Mutating an antibody Fv against a Sphingomonas phage head-tail adaptor

The target was a phage head-tail adaptor from Sphingomonas, possibly a single domain of the full protein. The site covered a group of strands, a short helical stretch and the neighbouring loops.

Target sequence: MSRPGELSGRLRERIAILRRDEARDALGGADGGWHPMGDAWAAIEPAGTGAPVAGEAIRARPRWRMTVRAGAGLMPGDRIRWRGAVLRVRQATADPRLPDRILAEAEEEP

Starting Fv: VH: QVQLQQPGAEVVKPGASVRLSCKASGYTFTESFMNWVKQRPGQGLEWIGNIFPQYGAVNHNEKFKSKATLTADTSSSTAYMQLSSLTSDDSAVYYCARFGPRPIPSLYWGQGTTLTVSS VL: DVQMTQSPASLSVSVGETVTITCRASENFPSSRAWYQQKQGKSPQLLVYATDKKAAGVPSRFSGSGSGTQYSLKINSLQSEDFGSYYCQHIINGEITFGSGTKLEIK

The predicted pose of the binder on its target:
């Protein structure tokens, strides 16, 4: 667990956050109703202890652990654009002991 | 369909505090930022801060961090901004503005509250 | 942390002229860039979002563009109803920055 104050030095990746419209099902657009919610700085790390063994890891969809400022308002179900990849946020939580940030796990979309 | 209700005017004396309200409807209040923006007569827009009610997260423009306190009451879908130690520089129109994805990702503005700080 | 510079601060122009207003940010964050028009006594109204997408009902003479840290609003063949103030905007980490504004006046 990072100490308070170390967060700023880790937030070095640029991301765009996209969210599906809460009323999407009424119309169902061709693009799926994804809308930019803003940009953010993020810390992004591979999920787990490190990179998987190369052969199987190449075919698996990569999973990522992400940290953003709490003010970015990241939610489960959001899409993230990052370095040409599109990720889907599967979990996003706020630790009450570290209220300045949101911790998320995301998976690359095909 | 999004509606943001603000009182039209407030008149207060220097040194006092005031709490401005913004009652929201037509969207899921807890899942959108509610922003506050200051505009002095003949001047530009200054972002004061916002609140994301689901996490209780508040962001401030550093300029306003000691001046403005932002809160939200999720049971009434109402955002509040308290301004303290009022001076004539605080006389301005104060807008609440909701950022949300429908119909397009943008700010949806209230009509503003005109605050006059006068002796 | 992210700084924005909007220029020009004011313009005095005639109907029919073409106007370009620019904003420069200190960082390249393009996805939340927007332009607002504000008429005296009214709340701002959205013209352009996501750098170059026009809001519903905005006349074709308005267009947005951007490259790197700079983005612009262009008004072709300016009409009398276009006079007012214009502001750029972006959102980083949930924080909004507005440009300082451009006042567009009739010459």
């Amino acid at each position: 667990m990072s100490r308070p104050g170390e967060l700023s030095g880790r937030l070095r990746e640029r991301i765009a956050i996209l969210r599906r419209d809460e009323a999407r099902d009424a119309l169902g657009g061709a693009d799926g109703g994804w809308h930019p919610m803003g940009d953010a700085w993020a810390a992004i790390e591979p999920a787990g202890t490190g990179a998987p063994v190369a052969g199987e890891a190449i075919r698996a969809r990569p999973r990522w652990r992400m940290t953003v400022r709490a003010g970015a308002g990241l939610m489960p179900g959001d899409r993230i654009r990052w370095r040409g990849a599109v990720l889907r946020v599967r979990q996003a939580t706020a630790d009450p002991r570290l209220p300045d940030r949101i911790l998320a796990e995301a998976e690359e979309e095909p | 369909q999004v509606q943001l209700q603000q009182p039209g005017a407030e008149v207060v004396k220097p040194g006092a505090s005031v709490r401005l309200s913004c009652k929201a409807s037509g969207y899921t209040f807890t899942e959108s930022f509610m922003n506050w923006v200051k505009q002095r007569p003949g001047q530009g827009l200054e972002w004061i801060g916002n609140i994301f009610p689901q996490y209780g997260a508040v962001n401030h423009n550093e300029k306003f961090k000691s001046k403005a306190t932002l809160t939200a009451d999720t049971s009434s879908s109402t955002a509040y901004m308290q301004l303290s130690s009022l001076t004539s520089d605080d006389s301005a129109v104060y807008y609440c503005a909701r950022f949300g994805p429908r119909p397009i990702p943008s700010l949806y503005w209230g009509q503003g509250t005109t605050l006059t700080v006068s002796s | 942390d992210v700084q924005m510079t909007q220029s020009p601060a004011s313009l005095s122009v005639s109907v029919g002229e073409t106007v370009t207003i620019t904003c420069r940010a200190s960082e390249n964050f393009p996805s939340s860039r927007a332009w607002y028009q504000q008429k005296q006594g009214k709340s701002p109204q959205l013209l352009v979002y996501a750098t170059d997408k026009k809001a519903a009902g905005v006349p074709s003479r308005f267009s947005g563009s951007g490259s790197g840290t700079q983005y612009s609003l262009k008004i072709n063949s300016l009409q009398s109803e276009d006079f007012g103030s214009y502001y750029c905007q972006h959102i980083i980490n949930g924080e909004i920055t507005f440009g300082s504004g451009t006042k567009l006046e009739i010459k």

HC and LC mark the antibody's heavy and light chains, each numbered sequentially. All structures and binding outcomes here were computed, and none was measured in an experiment.

In the starting model, LC Ile91 and Asn93 made backbone hydrogen bonds with target Asp39, and LC Phe29 lay against target Arg14, Asp39 and Trp41. HC Phe33, Phe52 and Tyr55 gathered around target Gly71 to Met75, while HC CDR3 reached target Asp21 and His35 to Met37. Each candidate was built from and compared with the template, the best design up to that point.

HC Ser106Pro reduced predicted binding. Neither residue held a steady target contact at this CDR3 position, and LC Tyr49 gained packing against target Pro36, so the contacts did not explain the result. Proline may have restricted the loop unfavourably.

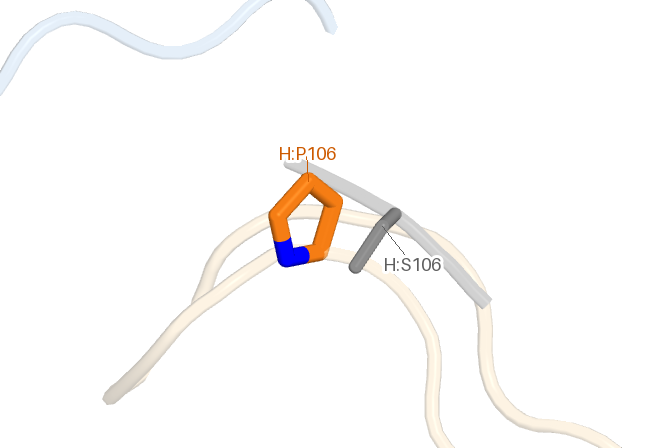
HC Ser106Pro is overlaid on the new pose, with the old side chain gray and the new one orange; target residues, blue in other close-ups, are too distant to appear. In every panel, a dashed line is a polar contact in that particular model; the text goes by what most predictions agree on, which may be fewer bonds.

HC Tyr27Leu + LC Asn93Ser left predicted binding about unchanged. HC Leu27, in CDR1, only grazed target Glu22. In LC CDR3, serine reproduced the asparagine's hydrogen bonds to the backbone of target Asp39 and Trp41 and its packing on Ala40, suggesting that another small polar residue could serve there. The template was kept.

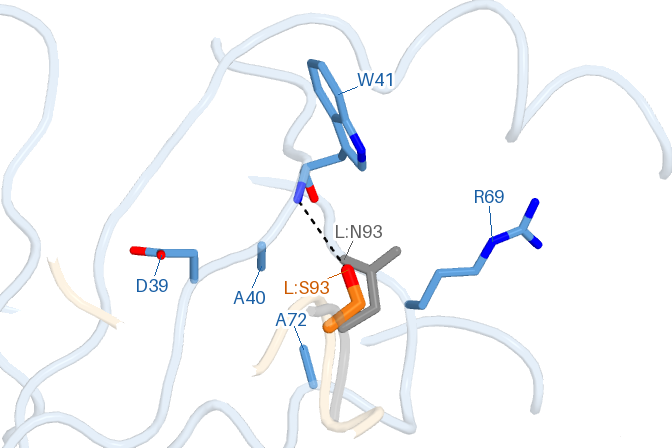
LC Asn93Ser is shown with target Asp39, Ala40, Trp41, Arg69 and Ala72.

The candidate with HC Ala57Leu + LC Ile91Leu was predicted to bind more weakly. HC Leu57, in CDR2, still touched target Ala70, and LC Leu91, in CDR3, retained the packing on target Gly38 and the backbone bond with Asp39. These preserved contacts offered no explanation.

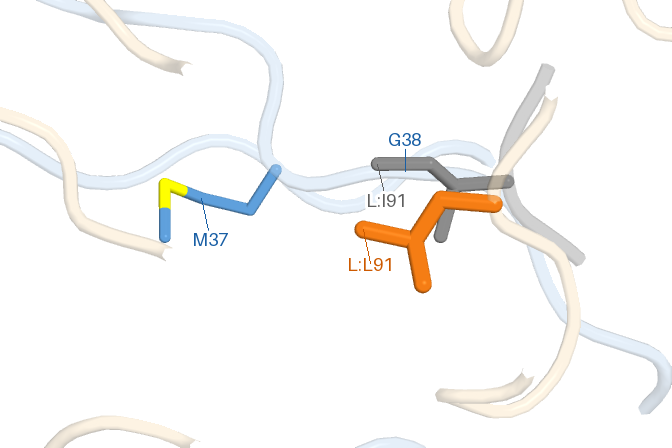
LC Ile91Leu is shown beside target Met37 and Gly38.

HC Glu31Asn + LC Ser32Lys was predicted to diminish binding greatly. In the template's CDR1 loops, HC Glu31 rested on target Met75 and LC Ser32 skimmed target Gly38 and Asp39. The candidate could not be placed reliably. A long lysine may have crowded that strand, but the mutations were not separated.

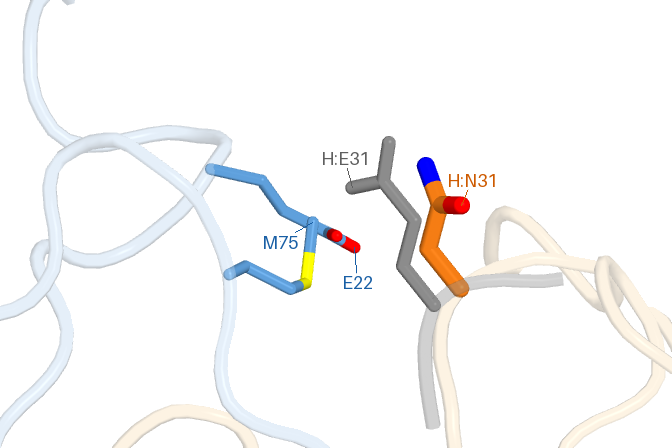
HC Glu31Asn is laid onto the template's pose near target Glu22 and Met75.

HC Asn59Leu + HC Pro101His ranked far lower in predicted binding. HC Asn59, in CDR2, had only brushed target Gly71, while HC Pro101, in CDR3, had packed against target His35 and Met37. No dependable complex emerged, leaving the cause uncertain.

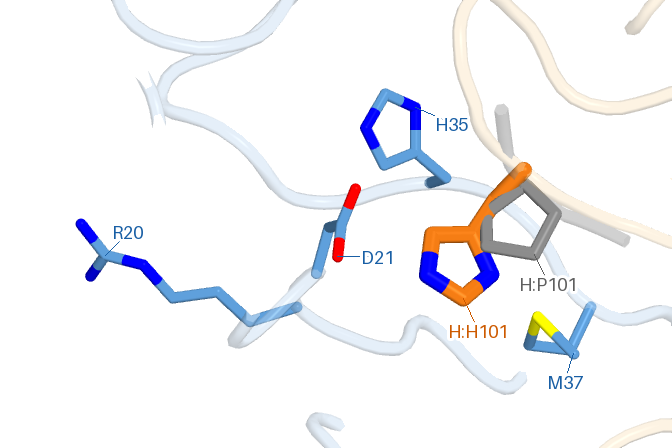
HC Pro101His is shown with target Arg20, Asp21, His35 and Met37.

HC Phe99Arg improved predicted binding and gave a new template. The CDR3 phenylalanine had packed on target Met37, whereas arginine hydrogen-bonded to that residue's backbone. HC Pro101 also gained a backbone hydrogen bond to target His35, which lost its contact with HC Pro105. A long hydrogen-bond donor probably suited the exposed target backbone better than a nonpolar ring did.

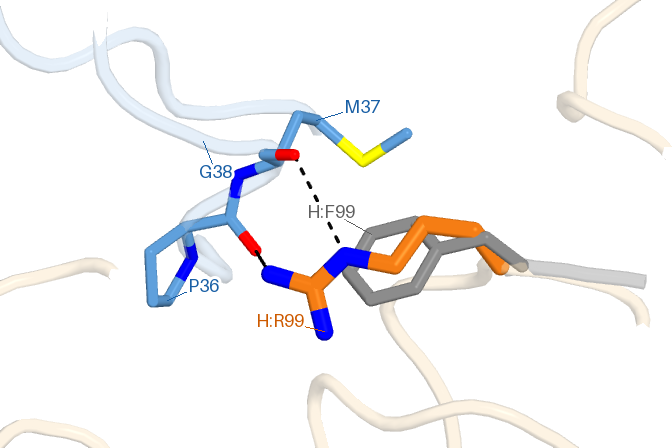
HC Phe99Arg is shown with target Pro36, Met37 and Gly38.

With HC Pro101Ala, predicted binding was essentially unchanged, and the template stayed. Alanine gave up the proline's contact with target Asp21 and its bond to His35, but packed on target Met37, and HC Pro105 returned to target His35. These exchanges seemed to balance.

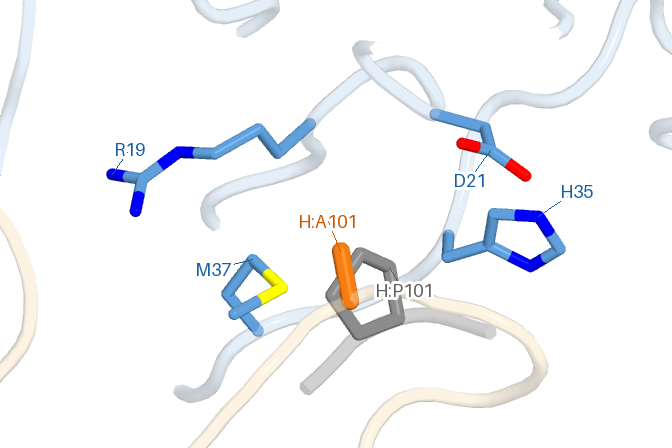
HC Pro101Ala is shown among target Arg19, Asp21, His35 and Met37.

HC Tyr55Ser was predicted to diminish binding. The CDR2 tyrosine had packed against target Gly73 and Ile102 and hydrogen-bonded to the backbone of target Leu74. Serine made no lasting contact. HC Glu31 also came off target Met75, and HC Phe33 off target Gly71 and Ala72, suggesting that the tyrosine's reach had helped seat the adjacent loop.

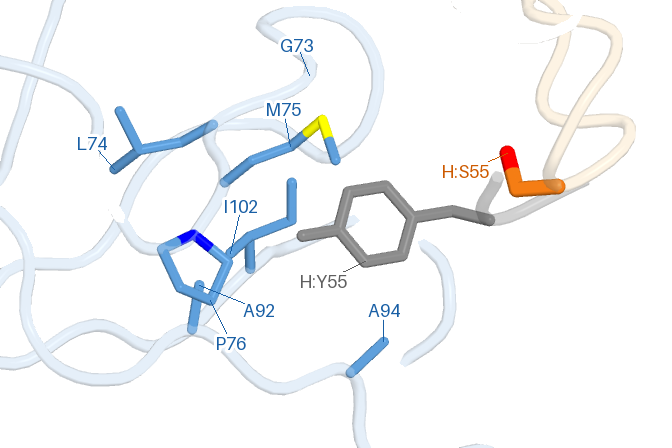
HC Tyr55Ser is shown with target residues including Gly73, Leu74, Met75 and Ile102.

The candidate carrying HC Tyr55Trp + HC Gly100Val + LC Ile91Asp was predicted to bind more tightly and became the template. The pose shifted, and HC Trp55 left the tyrosine's partners for target Pro96 and Pro99, whose rings offer good surfaces for an aromatic face. HC Val100, like the glycine, had no steady contact, and LC Asp91 traded the isoleucine's packing and backbone bond for a marginal touch on target Asp39.

HC Phe33 moved from target Ala72 and Gly73 to Ala70, and HC Glu31 left target Met75. The HC Pro101 backbone bonded to target Arg19, although HC Arg102 brought a like charge near that same residue. Tryptophan packing was a plausible contributor, but no mutation could be credited alone.

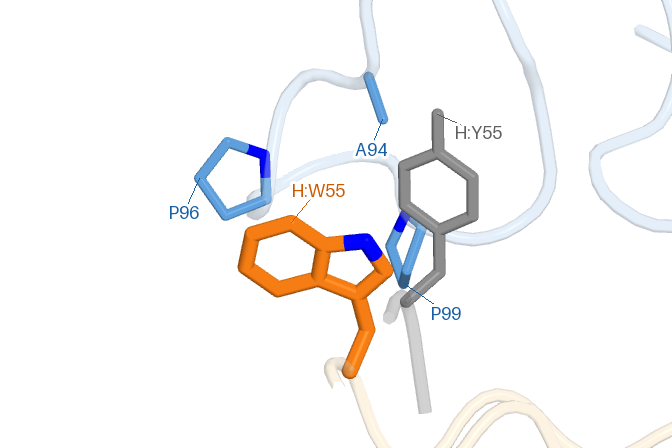
HC Tyr55Trp is overlaid on the new pose with target Ala94, Pro96 and Pro99.

HC Pro105Thr + LC Ser32Ala + LC Asp91Tyr sharply reduced predicted binding, and the model found no convincing placement. HC Pro105 had lain against target Pro36 and Met37, and LC Ser32 had hydrogen-bonded to the backbone of target Asp39. Losing the ring, losing the hydroxyl or adding tyrosine's bulk could each have disturbed the fit along this strand.

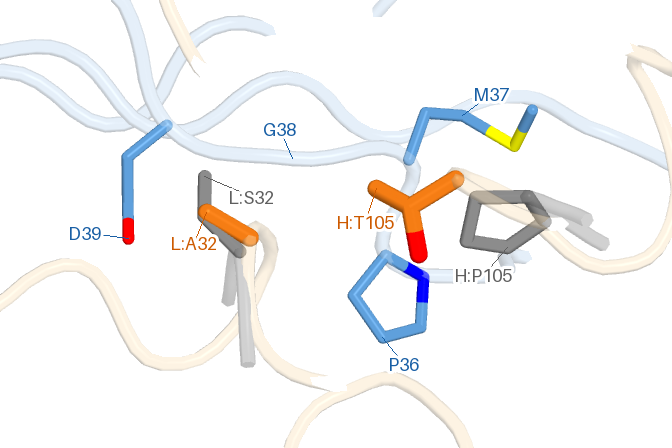
HC Pro105Thr and LC Ser32Ala are laid onto the template's pose beside target Pro36 to Asp39.

LC Ser31Phe + LC Asn93Asp was predicted to boost binding, and both mutations were carried forward. LC Phe31, in CDR1, kept the serine's contact with target Gly38 and backbone bond to Asp39, and spread its packing over target Ala16, Pro36 and Asp39. LC Asp93, like the asparagine, bonded to the target Trp41 backbone and touched target Arg69. HC Pro103 gained target Asp21, while LC Glu27 lost its salt bridge with target Arg14. Broader packing, a negative charge beside target Arg69, or both may have helped.

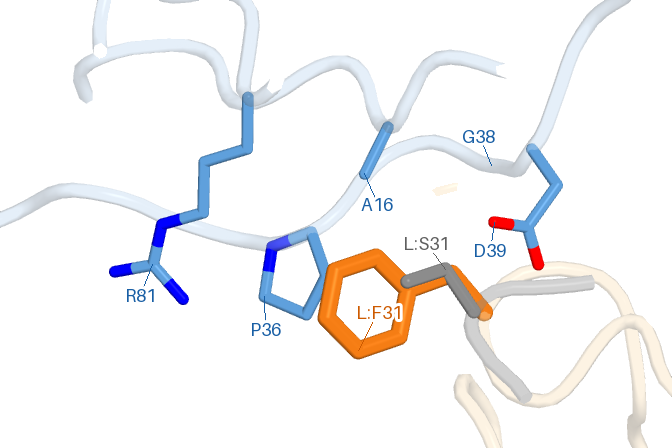
LC Ser31Phe is shown with target Ala16, Pro36, Gly38, Asp39 and Arg81.

With HC Phe33Tyr + HC Pro101Ala + LC Arg33Ile, the Fv was predicted to bind far more weakly, and its pose was uncertain. HC Phe33 had covered target Ala70 and Gly71, and the HC Pro101 backbone had bonded to target Arg19. LC Arg33 had no stable target contact but might have supported its loop. The alanine had been tolerated alone, though in the earlier pose, so none of the mutations could be ruled out.

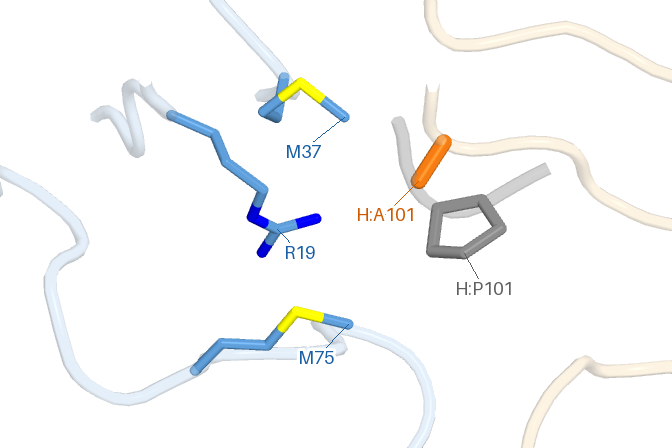
HC Pro101Ala is laid onto the template's pose with target Arg19, Met37 and Met75.

HC Gln54Phe + LC Ile92Leu ranked much lower in predicted binding. HC Phe54 reached target Met75 and Pro76 from a previously unengaged CDR2 position, and LC Leu92 added target Trp41 to the isoleucine's contacts with Asp39 and Ala40. However, the Fv shifted toward target Gly73 and Met75, taking HC Trp55 off target Pro96 and Pro99 and HC Phe33 off target Ala70. The new contacts apparently did not repay those displaced.

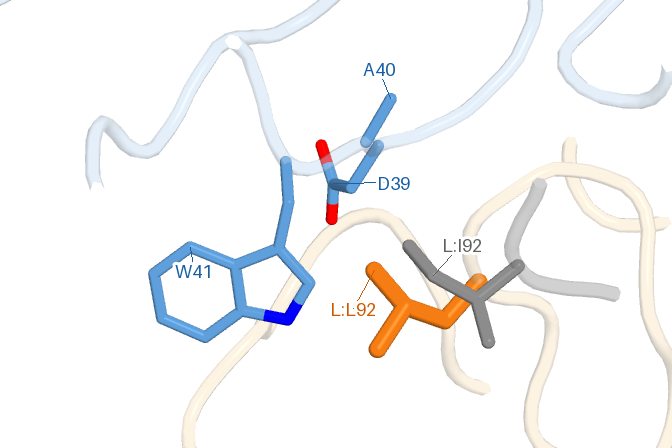
LC Ile92Leu is shown against target Asp39, Ala40 and Trp41.

For HC Pro103Gly + HC Ile104Gly + LC Ile96Thr, predicted binding was greatly reduced. The glycines removed HC CDR3 packing on target Asp21 and His35, although HC Gly104 formed a backbone bond with target Pro36. LC position 96 had no steady contact before or after. In the altered pose, HC Trp55 lost target Pro96 and HC Pro101 lost its bond to target Arg19. Adjacent glycines may have made the loop too flexible.

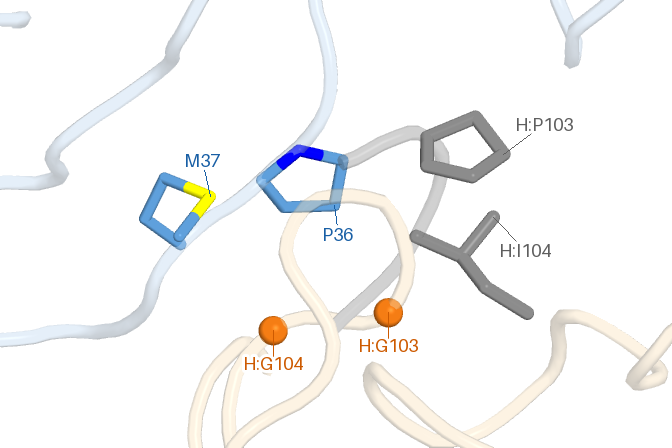
HC Pro103Gly and HC Ile104Gly are overlaid on the new pose near target Pro36 and Met37.

LC Phe31Tyr left predicted binding roughly unchanged and was not adopted. Tyrosine preserved the phenylalanine's contacts and added a hydrogen bond to target Arg81. The ring seemed to be the useful feature, with the new bond perhaps only offsetting the cost of taking polar groups out of water.

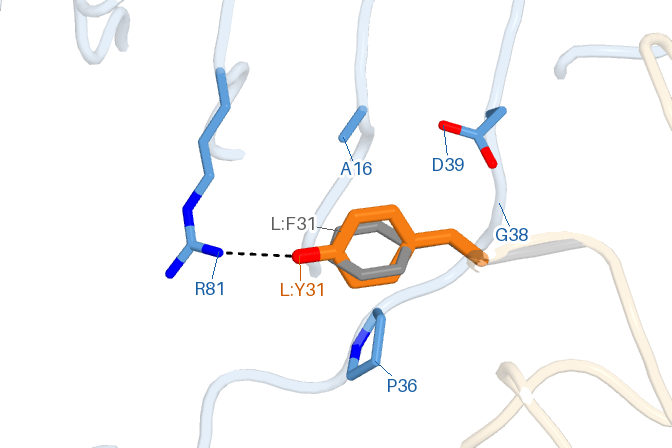
LC Phe31Tyr is shown with target Ala16, Pro36, Gly38, Asp39 and Arg81.

HC Pro103Ser + LC Gly94Tyr was predicted to diminish binding severely, and no trustworthy pose remained. HC Pro103 had packed on target Asp21, while LC Gly94, in CDR3, had bonded backbone to backbone with target Gly71. That close approach may have left no room for tyrosine, though losing the proline could also have mattered.

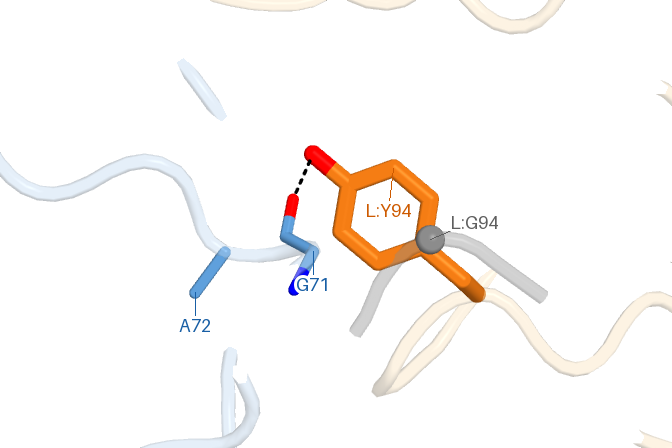
LC Gly94Tyr is shown beside target Gly71 and Ala72.

The candidate with HC Phe33His + HC Ile104Ser + LC Pro30Ala was predicted to bind much more weakly. HC His33 replaced packing on target Ala70 and Gly71 with a hydrogen bond to the Gly71 backbone, and HC Ser104 replaced packing on target His35 with one to the target Pro36 backbone. LC position 30 still only grazed target Asp39. The pose moved, and HC Trp55 slid from target Pro96 and Pro99 to target Ala94 and Ile102. The polar bonds appeared to be poor substitutes for the lost packing.

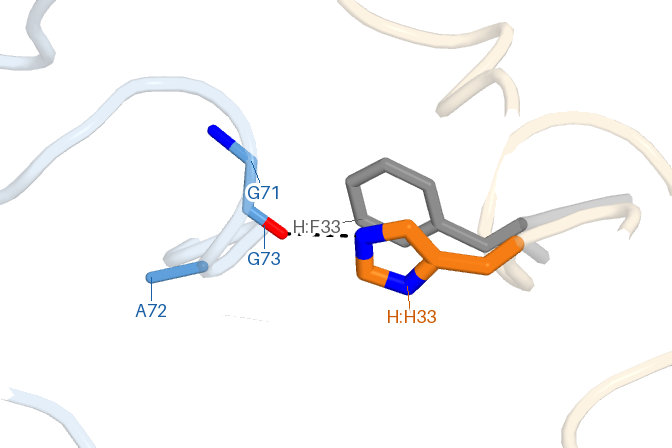
HC Phe33His is overlaid on the new pose with target Gly71, Ala72 and Gly73.

The best design overall was HC Tyr55Trp + HC Phe99Arg + HC Gly100Val + LC Ser31Phe + LC Ile91Asp + LC Asn93Asp. It ranked far higher than the start in predicted binding, and its interface was modelled with confidence.

Final Fv: VH: QVQLQQPGAEVVKPGASVRLSCKASGYTFTESFMNWVKQRPGQGLEWIGNIFPQWGAVNHNEKFKSKATLTADTSSSTAYMQLSSLTSDDSAVYYCARRVPRPIPSLYWGQGTTLTVSS VL: DVQMTQSPASLSVSVGETVTITCRASENFPFSRAWYQQKQGKSPQLLVYATDKKAAGVPSRFSGSGSGTQYSLKINSLQSEDFGSYYCQHDIDGEITFGSGTKLEIK

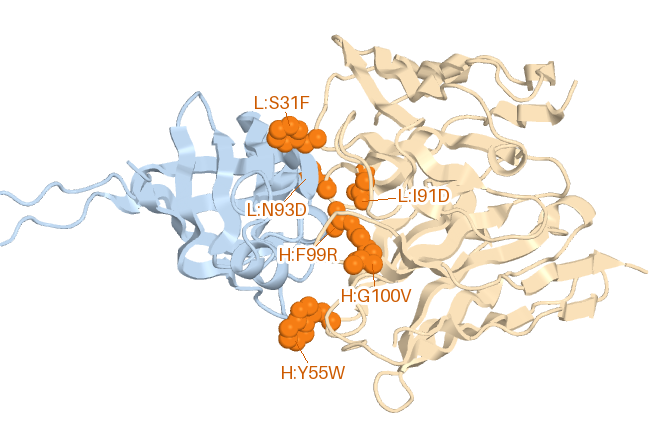
The final complex is shown with the target pale blue, the Fv pale orange and the side chains that differ from the start as orange spheres.

The predictions favoured a binder that followed the target from His35 to Trp41 with both packing and backbone hydrogen bonds. LC Phe29, LC Ile92 and an aromatic ring at LC 31, either phenylalanine or tyrosine, supplied packing, with LC Tyr49, Ala50 and Lys53 around target Pro36. Small polar side chains at LC 32 and 93 bonded to the target backbone. Along the same stretch, HC Ile104 and Pro105 provided nonpolar cover for target His35 and Met37, while HC Pro101 and Pro103 met nearby target Arg19 and Asp21.

At the helical stretch, the favoured arrangement had HC Phe33 on target Ala70 and Gly71, glycine at LC 94, and a long donor at HC 99, where arginine ended up bonded to the target Gly71 backbone. Beyond it, a large aromatic at HC 55 rested on target Pro96 and Pro99.

The predictions argued against serine at HC 55 and proline at HC 106. With less certainty, since the mutations came in groups, they also disfavoured replacing LC Ser32, adding bulk at LC 94, putting glycine or serine at HC 103 and 104, and gaining local contacts at the price of pulling HC Trp55 off the target's prolines.